An arginine on a loop of the target, a DUF488 family protein, offers a binder both a charged side chain and backbone open to hydrogen bonding. Nearby, a helical stretch mixes charged and nonpolar residues. The starting design is a 77-residue minibinder whose three helices span these two surfaces.

The target sequence: MKNKISGKVYTASVSRIKELAEFCAEIWLITRAGKDIAGTIRVRGLSPGPALYQDYLEKWKDADPERWWPQYQARFKEELKQPEKRAALHRLWLLLREGKNVALVCFCPDYRYCHRTIVGDLLREKGVAVEEMSPLADRKERKSGEFFIQEAFNFGL

The starting binder: SVPLSPVNLQLLKEYEEQFGGGSPAWELFYRFLLVMEQADQEEDEEKVQALEQEKEQLNEQLAQEEEEQEQQQQAAA

Predicted complex (target, then binder):
Amino acid sequence: MKNKISGKVYTASVSRIKELAEFCAEIWLITRAGKDIAGTIRVRGLSPGPALYQDYLEKWKDADPERWWPQYQARFKEELKQPEKRAALHRLWLLLREGKNVALVCFCPDYRYCHRTIVGDLLREKGVAVEEMSPLADRKERKSGEFFIQEAFNFGL
Amino acid sequence: SVPLSPVNLQLLKEYEEQFGGGSPAWELFYRFLLVMEQADQEEDEEKVQALEQEKEQLNEQLAQEEEEQEQQQQAAA
Repeated sequence: MKNKISGKVYTASVSRIKELAEFCAEIWLITRAGKDIAGTIRVRGLSPGPALYQDYLEKWKDADPERWWPQYQARFKEELKQPEKRAALHRLWLLLREGKNVALVCFCPDYRYCHRTIVGDLLREKGVAVEEMSPLADRKERKSGEFFIQEAFNFGL
Repeated sequence: SVPLSPVNLQLLKEYEEQFGGGSPAWELFYRFLLVMEQADQEEDEEKVQALEQEKEQLNEQLAQEEEEQEQQQQAAA
């Protein structure tokens, strides 16, 4: 019998954790560094690997993301083929197969240049319903008073 | 027995279906899951760094072992 996916994934910043807790069975903190956050489960397996993270910190965080994002994205997609990341994705898949909603959260101010979106896009390709919770992704609600979070966080990846 | 979370026990079970229980890949994956759970729960930065280094080594060994076992399975066909 083939397993159907009925759980939904939400991608978001950590600022949305209390809201996500109302309808997500698990909230995964997919950052490599930083303090643990109550209500989340740290899953470093879905964060950028140490080498990619180091390059981000040293070379790219202060530069125009249009210049570095294609390389970051390509490298992160290659990391997704490693056993560690495949195991983390399989673990997520098991929860979704049980009908559980799971949130993937990080500190990135702009979801367009964030590994959570790379993971979200992969899951969408596999037929999983994925919703990004950033006000920037909902242009109508961006105008309704949601704070503009591009400057709200330093990257704590 | 060794304490893995229920979801990681299920991962191990499904891995076993693909690579065989007790195989070299299975043994490495089991050790990998133990280290991964420990690293993800640890807050002490020095301990995290050590556990992550061990996890990276297991990740590399596991990738190699998976490739070797898949080649053996294909050669046996």

All structures and effects here come from computation, not from experiment. Each variant is compared with the parent sequence, meaning the best design so far.

Binder F32, on helix 2, rests against target E84. If the binder carried F32K, would its binding get stronger?

Prediction: No, it would weaken sharply. The variant has no reliable modelled placement on the target. Lysine looks like a natural partner for glutamate, but this position probably needs nonpolar packing more than a charge.

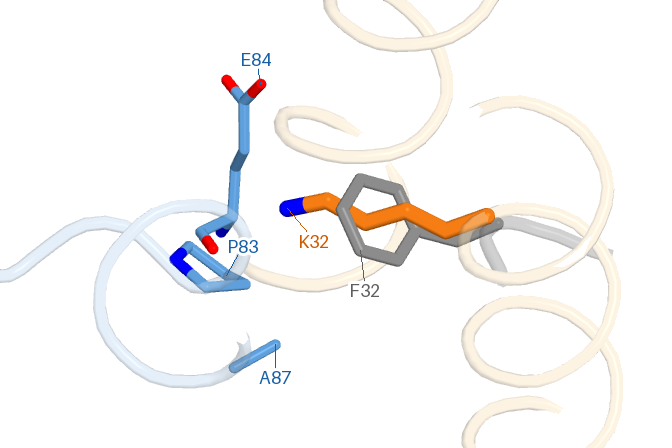
F32K overlaid on the parent's pose near target P83, E84 and A87, with the old side chain gray, the new one orange and target residues blue. Throughout, dashed lines are the polar contacts of just the one model drawn; the text follows the consensus of the predictions, so the two can differ.

On helix 3, binder E52 forms a salt bridge with target R32, lies against R44 and sits near the like-charged E84. In which direction does E52L shift affinity?

Prediction: Downward, and steeply. No dependable bound arrangement emerges. Losing the salt bridge seems to cost much more than easing the repulsion saves.

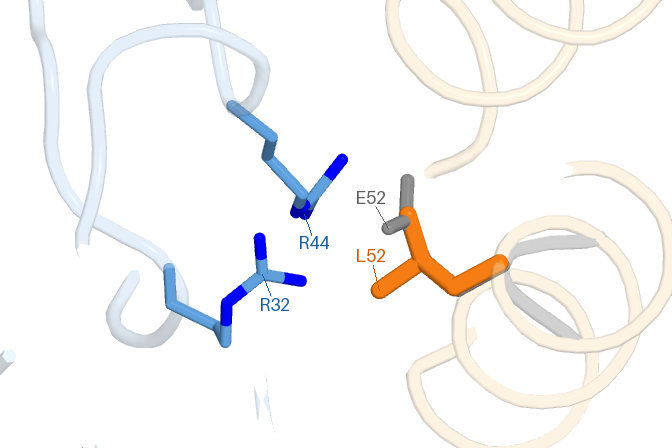
E52L overlaid on the parent's pose, beside target R32 and R44.

Binder K55 lies along target E84 and pairs with its charge. Is K55F a gain, a loss or neutral for binding?

Prediction: A large loss. The binder's position becomes uncertain. A phenyl ring offers packing surface but cannot make a salt bridge, which may account for the drop.

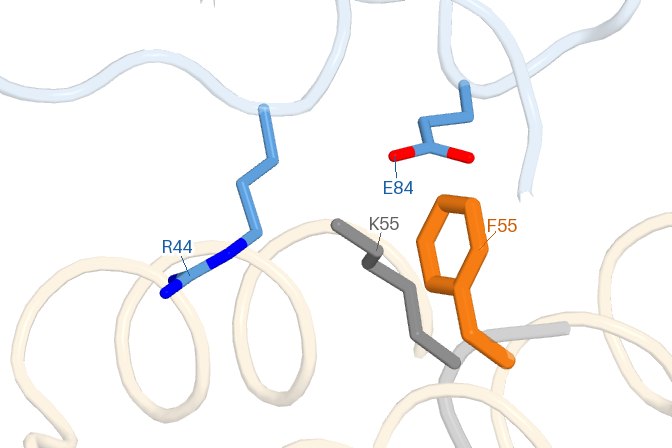
K55F with target R44 and E84.

Binder N59 hydrogen bonds to the backbone of target E84. Does N59I strengthen or weaken the complex?

Prediction: It weakens it greatly. The modelled complex is no longer trustworthy, plausibly because isoleucine's side chain cannot supply that hydrogen bond.

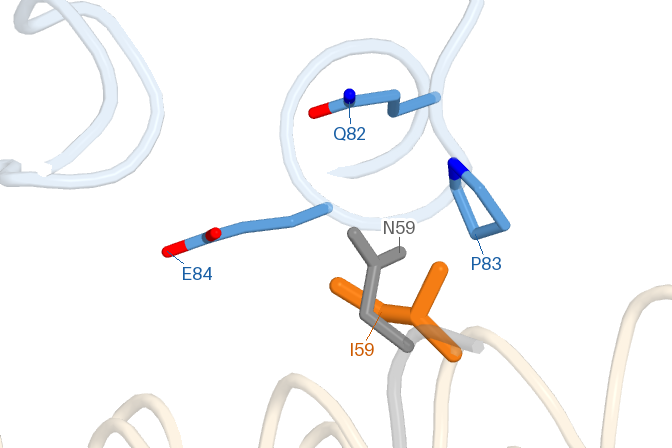
N59I with target Q82, P83 and E84.

On helix 1, binder V7 touches target R91. Is V7Y a stronger or weaker binder than the parent sequence?

Prediction: Much weaker. It finds no convincing fit, suggesting that a tyrosine ring is too bulky for this spot against the target helix.

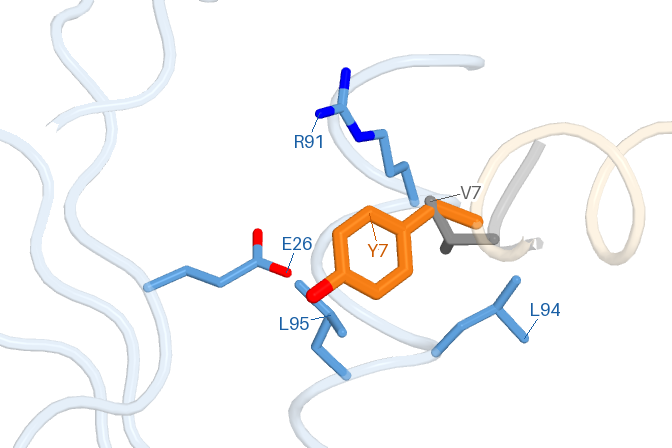
V7Y overlaid on the parent's pose, near target R91, L94 and L95.

K55R keeps the positive charge that binder K55 presents to target E84. Would this mutation make binding stronger?

Prediction: No, it would weaken considerably. The binder cannot be placed with confidence. Arginine can make the same kind of salt bridge, so the contacts leave this result unexplained.

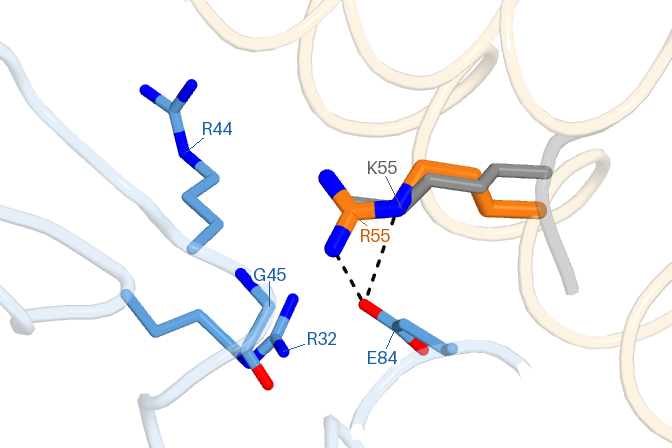
K55R with target R32, R44 and E84.

Binder L11, on helix 1, nestles against target H90, R91 and L94. Which way does L11V move affinity?

Prediction: Upward, by a wide margin. Valine keeps H90 and R91 but no longer reaches L94. A shorter side chain may let the helices settle together more comfortably. L11V is carried forward in the parent sequence.

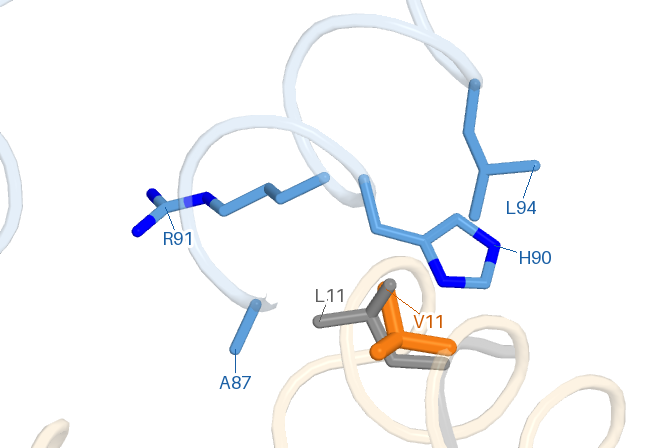
L11V with target H90, R91 and L94.

In this parent, binder V48 only grazes target R44. Does V48I count as a gain, a loss or neutral?

Prediction: A large loss. Isoleucine does press against R44, but binder E52 loses its packing on that arginine, and binder N59 its packing on target E84. The added methyl group may nudge helix 3 out of place.

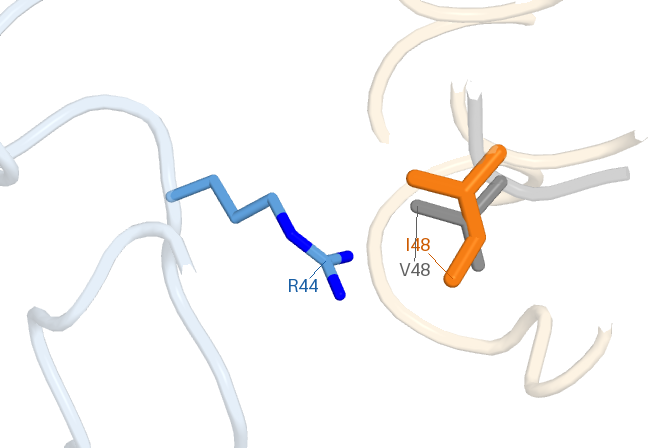
V48I beside target R44.

E52D shortens the binder glutamate that bridges to target R32 and leans on R44. Does it strengthen or weaken the complex?

Prediction: It weakens it. Aspartate keeps the R32 bridge and touches target P50 instead of R44. Binder F32 and M36 gain packing, but binder D40 loses its salt bridge to R44, and N59 loses its hydrogen bond to target Q82 and its packing on E84. Reach apparently matters as well as charge.

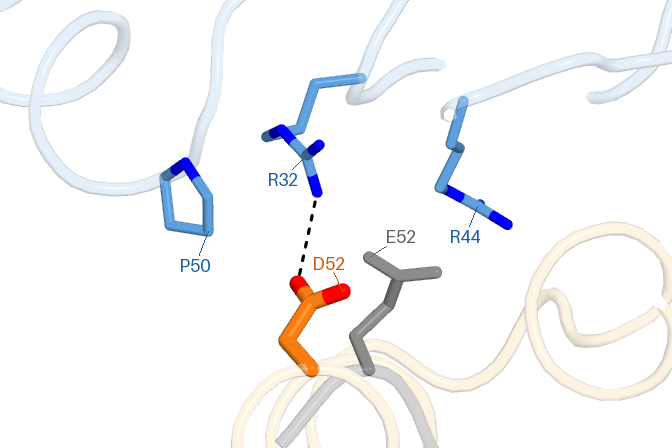
E52D with target R32, R44 and P50.

Farther along helix 3, binder E66 makes a salt bridge with target R86. Is E66L stronger or weaker than the parent sequence?

Prediction: Weaker. Leucine settles against target P83, a nonpolar contact that seems not to repay the lost charge pair.

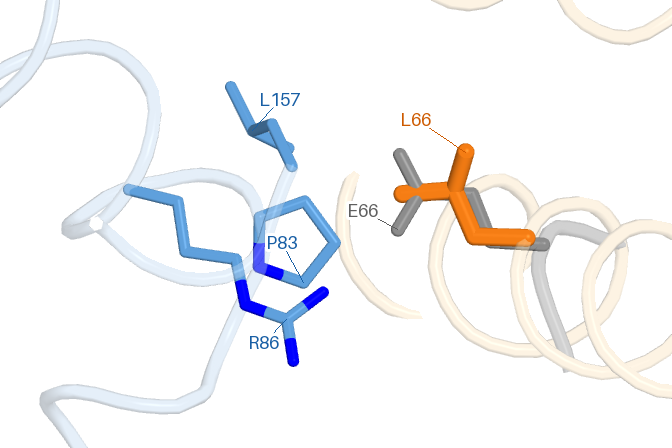
E66L with target P83, R86 and L157.

E52K reverses the charge of the binder residue that meets target R32 and R44. Would binding get stronger?

Prediction: No, it would fall off sharply. No credible docking remains. Although lysine could complement target E84, the arginines probably repel it. Both mutations that remove this acid fare worse than the one that shortens it.

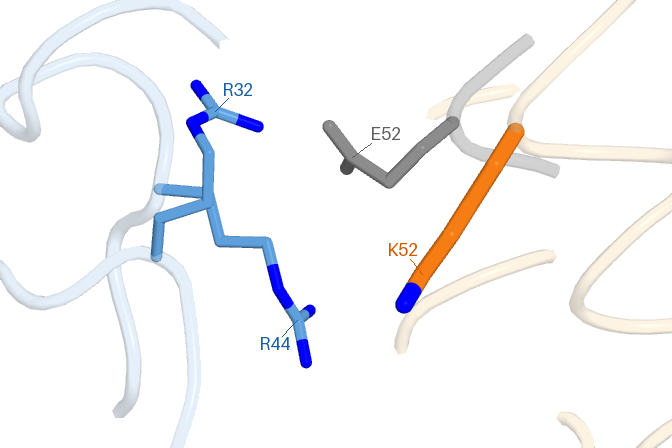
E52K with target R32 and R44.

Binder D40, on helix 2, touches target R42 and V43, hydrogen bonds to the backbone of R44 and pairs with its charge. In which direction does D40H shift affinity?

Prediction: Far downward. The binding geometry becomes unreliable. Histidine is bulkier and mostly uncharged, so it likely cannot reproduce aspartate's hold on the loop.

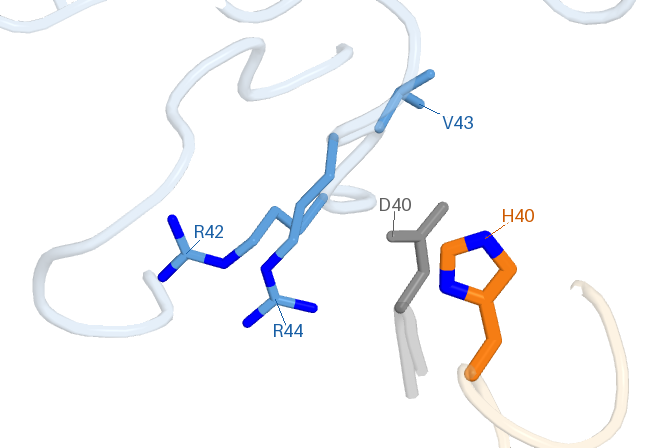
D40H with target R42, V43 and R44.

F32L puts a smaller nonpolar side chain where the binder's ring meets target E84. Is that a gain, a loss or neutral?

Prediction: A gain. Leucine contacts target P83 as well as E84, and binder M36 now reaches E84 and A87. In exchange, binder E52 stops packing on R44, N59 gives up its Q82 hydrogen bond and E84 packing, and K55 nears the like-charged target R32. Leucine may let helix 2 sit closer while keeping the greasy character that lysine lacks. The parent sequence becomes L11V+F32L.

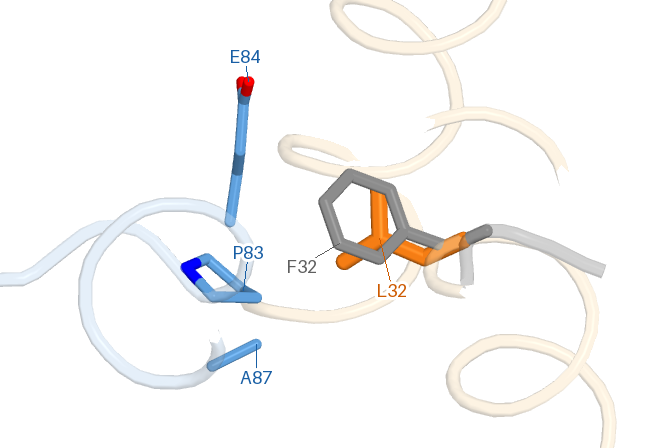
F32L with target P83, E84 and A87.

Binder D40 still grips the target loop from R42 to R44. Does D40Q strengthen or weaken the complex?

Prediction: It weakens it. Glutamine touches target I41 instead, giving up the hydrogen bond and salt bridge to R44. Binder K55 moves clear of target R32, apparently too little compensation. Together with D40H, this points to a need for a short acid.

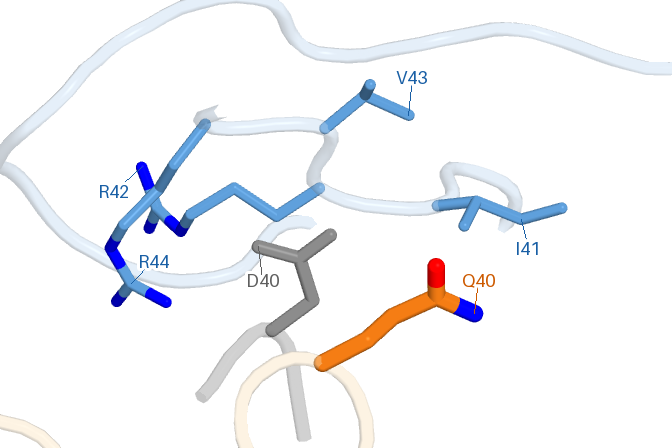
D40Q with target I41, R42, V43 and R44.

Binder V7 now contacts target R91 and L94. Is V7A a stronger or weaker binder than the parent sequence?

Prediction: Neither; it is about on par. Alanine keeps R91 and lets go of L94, so that contact looks dispensable here. The parent retains valine.

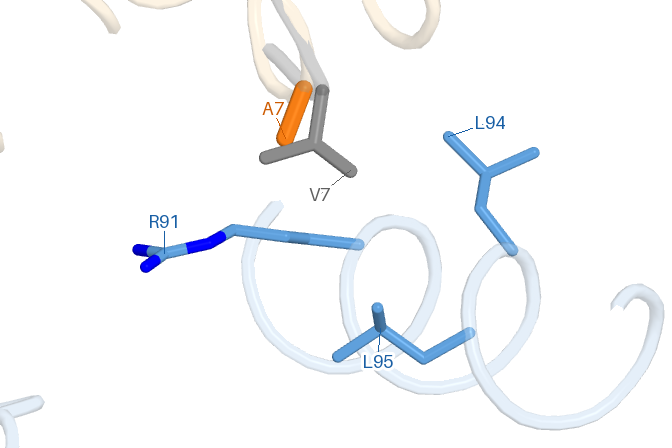
V7A with target R91, L94 and L95.

Binder A39 hydrogen bonds to target R44 through its own backbone. If the binder carried A39N, would it bind more tightly?

Prediction: No, binding would stay about the same. The bond persists, presumably because it does not depend on the side chain, and binder E52 picks up a contact with target P50. The mutation is not kept.

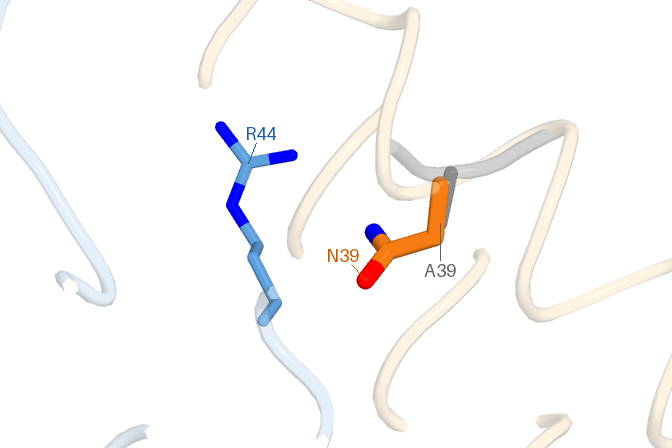
A39N beside target R44.

Binder E60, on helix 3, makes no lasting contact with the target. Which way does E60A move affinity?

Prediction: Neither way; affinity is likely unchanged. Alanine also stays out of the interface, which would explain the indifference. The parent keeps E60.

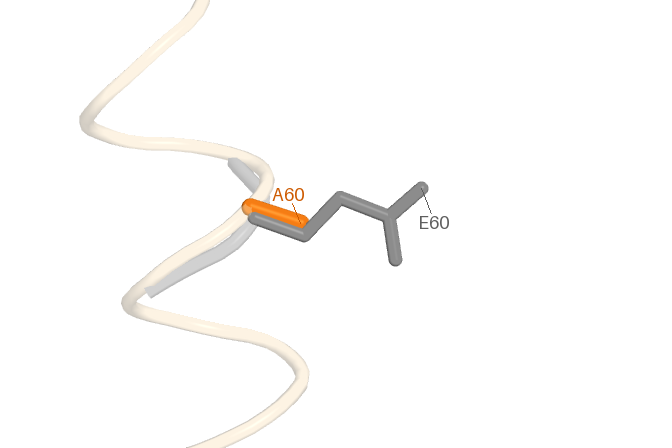
E60A, with no target residue near enough to draw.

V7I adds a methyl group where binder V7 meets target R91 and L94. Is it a gain, a loss or neutral?

Prediction: Neutral. Isoleucine extends to target L95, and binder E52 touches P50, without a clear benefit, so valine stays. Position 7 seems to accept modest aliphatic side chains, in contrast to the tyrosine tried in the starting design.

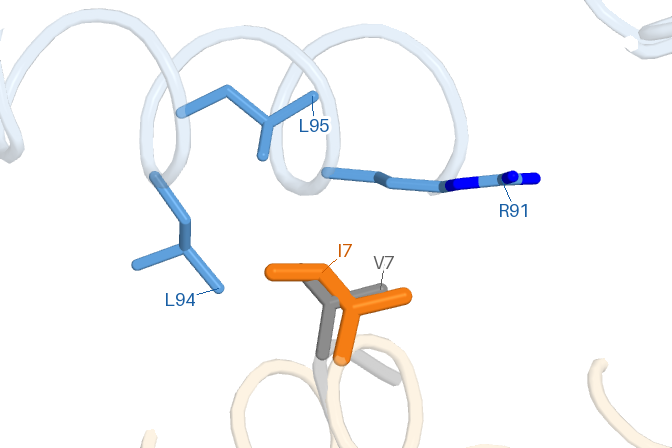
V7I with target R91, L94 and L95.

In the L11V+F32L parent, binder K55 pairs with target E84 and sits near R32. Does K55R strengthen or weaken this complex?

Prediction: It does neither. Arginine keeps lysine's contacts. Among other shifts, binder D40 gains packing on R44 and N59 regains its hydrogen bond to Q82, while M36 loses A87. Lysine stays. The same mutation is very damaging in the starting design, so the carried mutations may make the interface more forgiving.

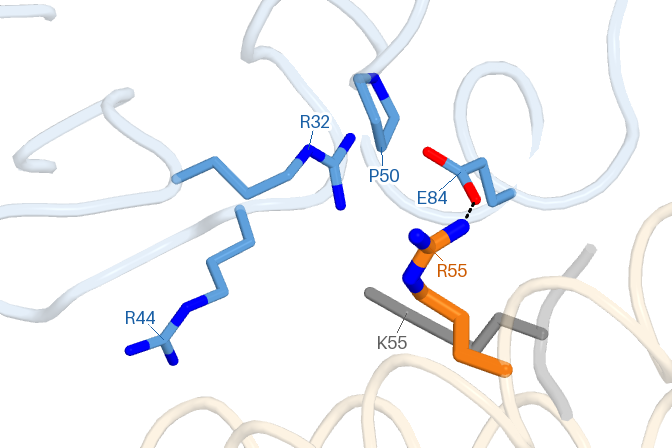
K55R with target R32, R44, P50 and E84.

The best design overall is L11V+F32L, predicted to bind far better than the start and with a confidently modelled interface.

Its sequence: SVPLSPVNLQVLKEYEEQFGGGSPAWELFYRLLLVMEQADQEEDEEKVQALEQEKEQLNEQLAQEEEEQEQQQQAAA

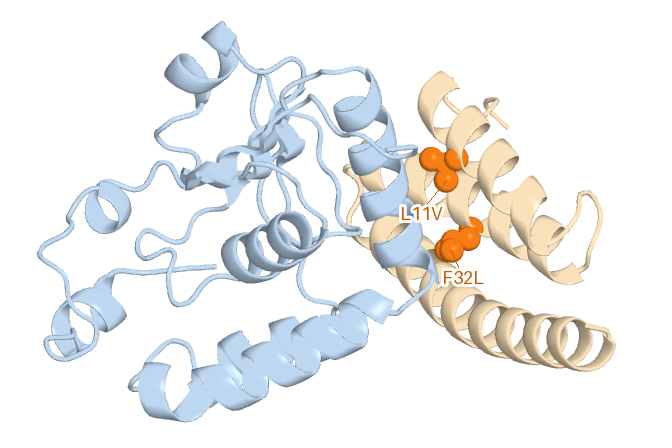
The final complex, with the target pale blue, the binder pale orange and the L11V and F32L side chains as orange spheres.

The predictions favor a binder that meets the target's loop arginines with acids of suitable length: aspartate at binder position 40 for R44, and glutamate at 52 for R32. Around target E84, they favor a positive residue at 55, with lysine the safer choice, and a hydrogen-bonding asparagine at 59. Glutamate is preferred to leucine at 66, although its salt bridge is not among the final contacts. Binder E14 pairs with target R97, and binder Q10, F29, M36, L62 and A63 add packing, but these positions are untested.

Against the target's helical surface, compact nonpolar side chains are favored: valine at binder position 11, leucine at 32, valine at 48 and a modest aliphatic residue at 7. Positions 39 and 60 tolerate the mutations tried. The changes to avoid are removing the acids at 40 and 52, placing lysine at 32, swapping the polar partners of E84 for hydrophobic ones, and adding a ring at 7 or extra bulk at 48.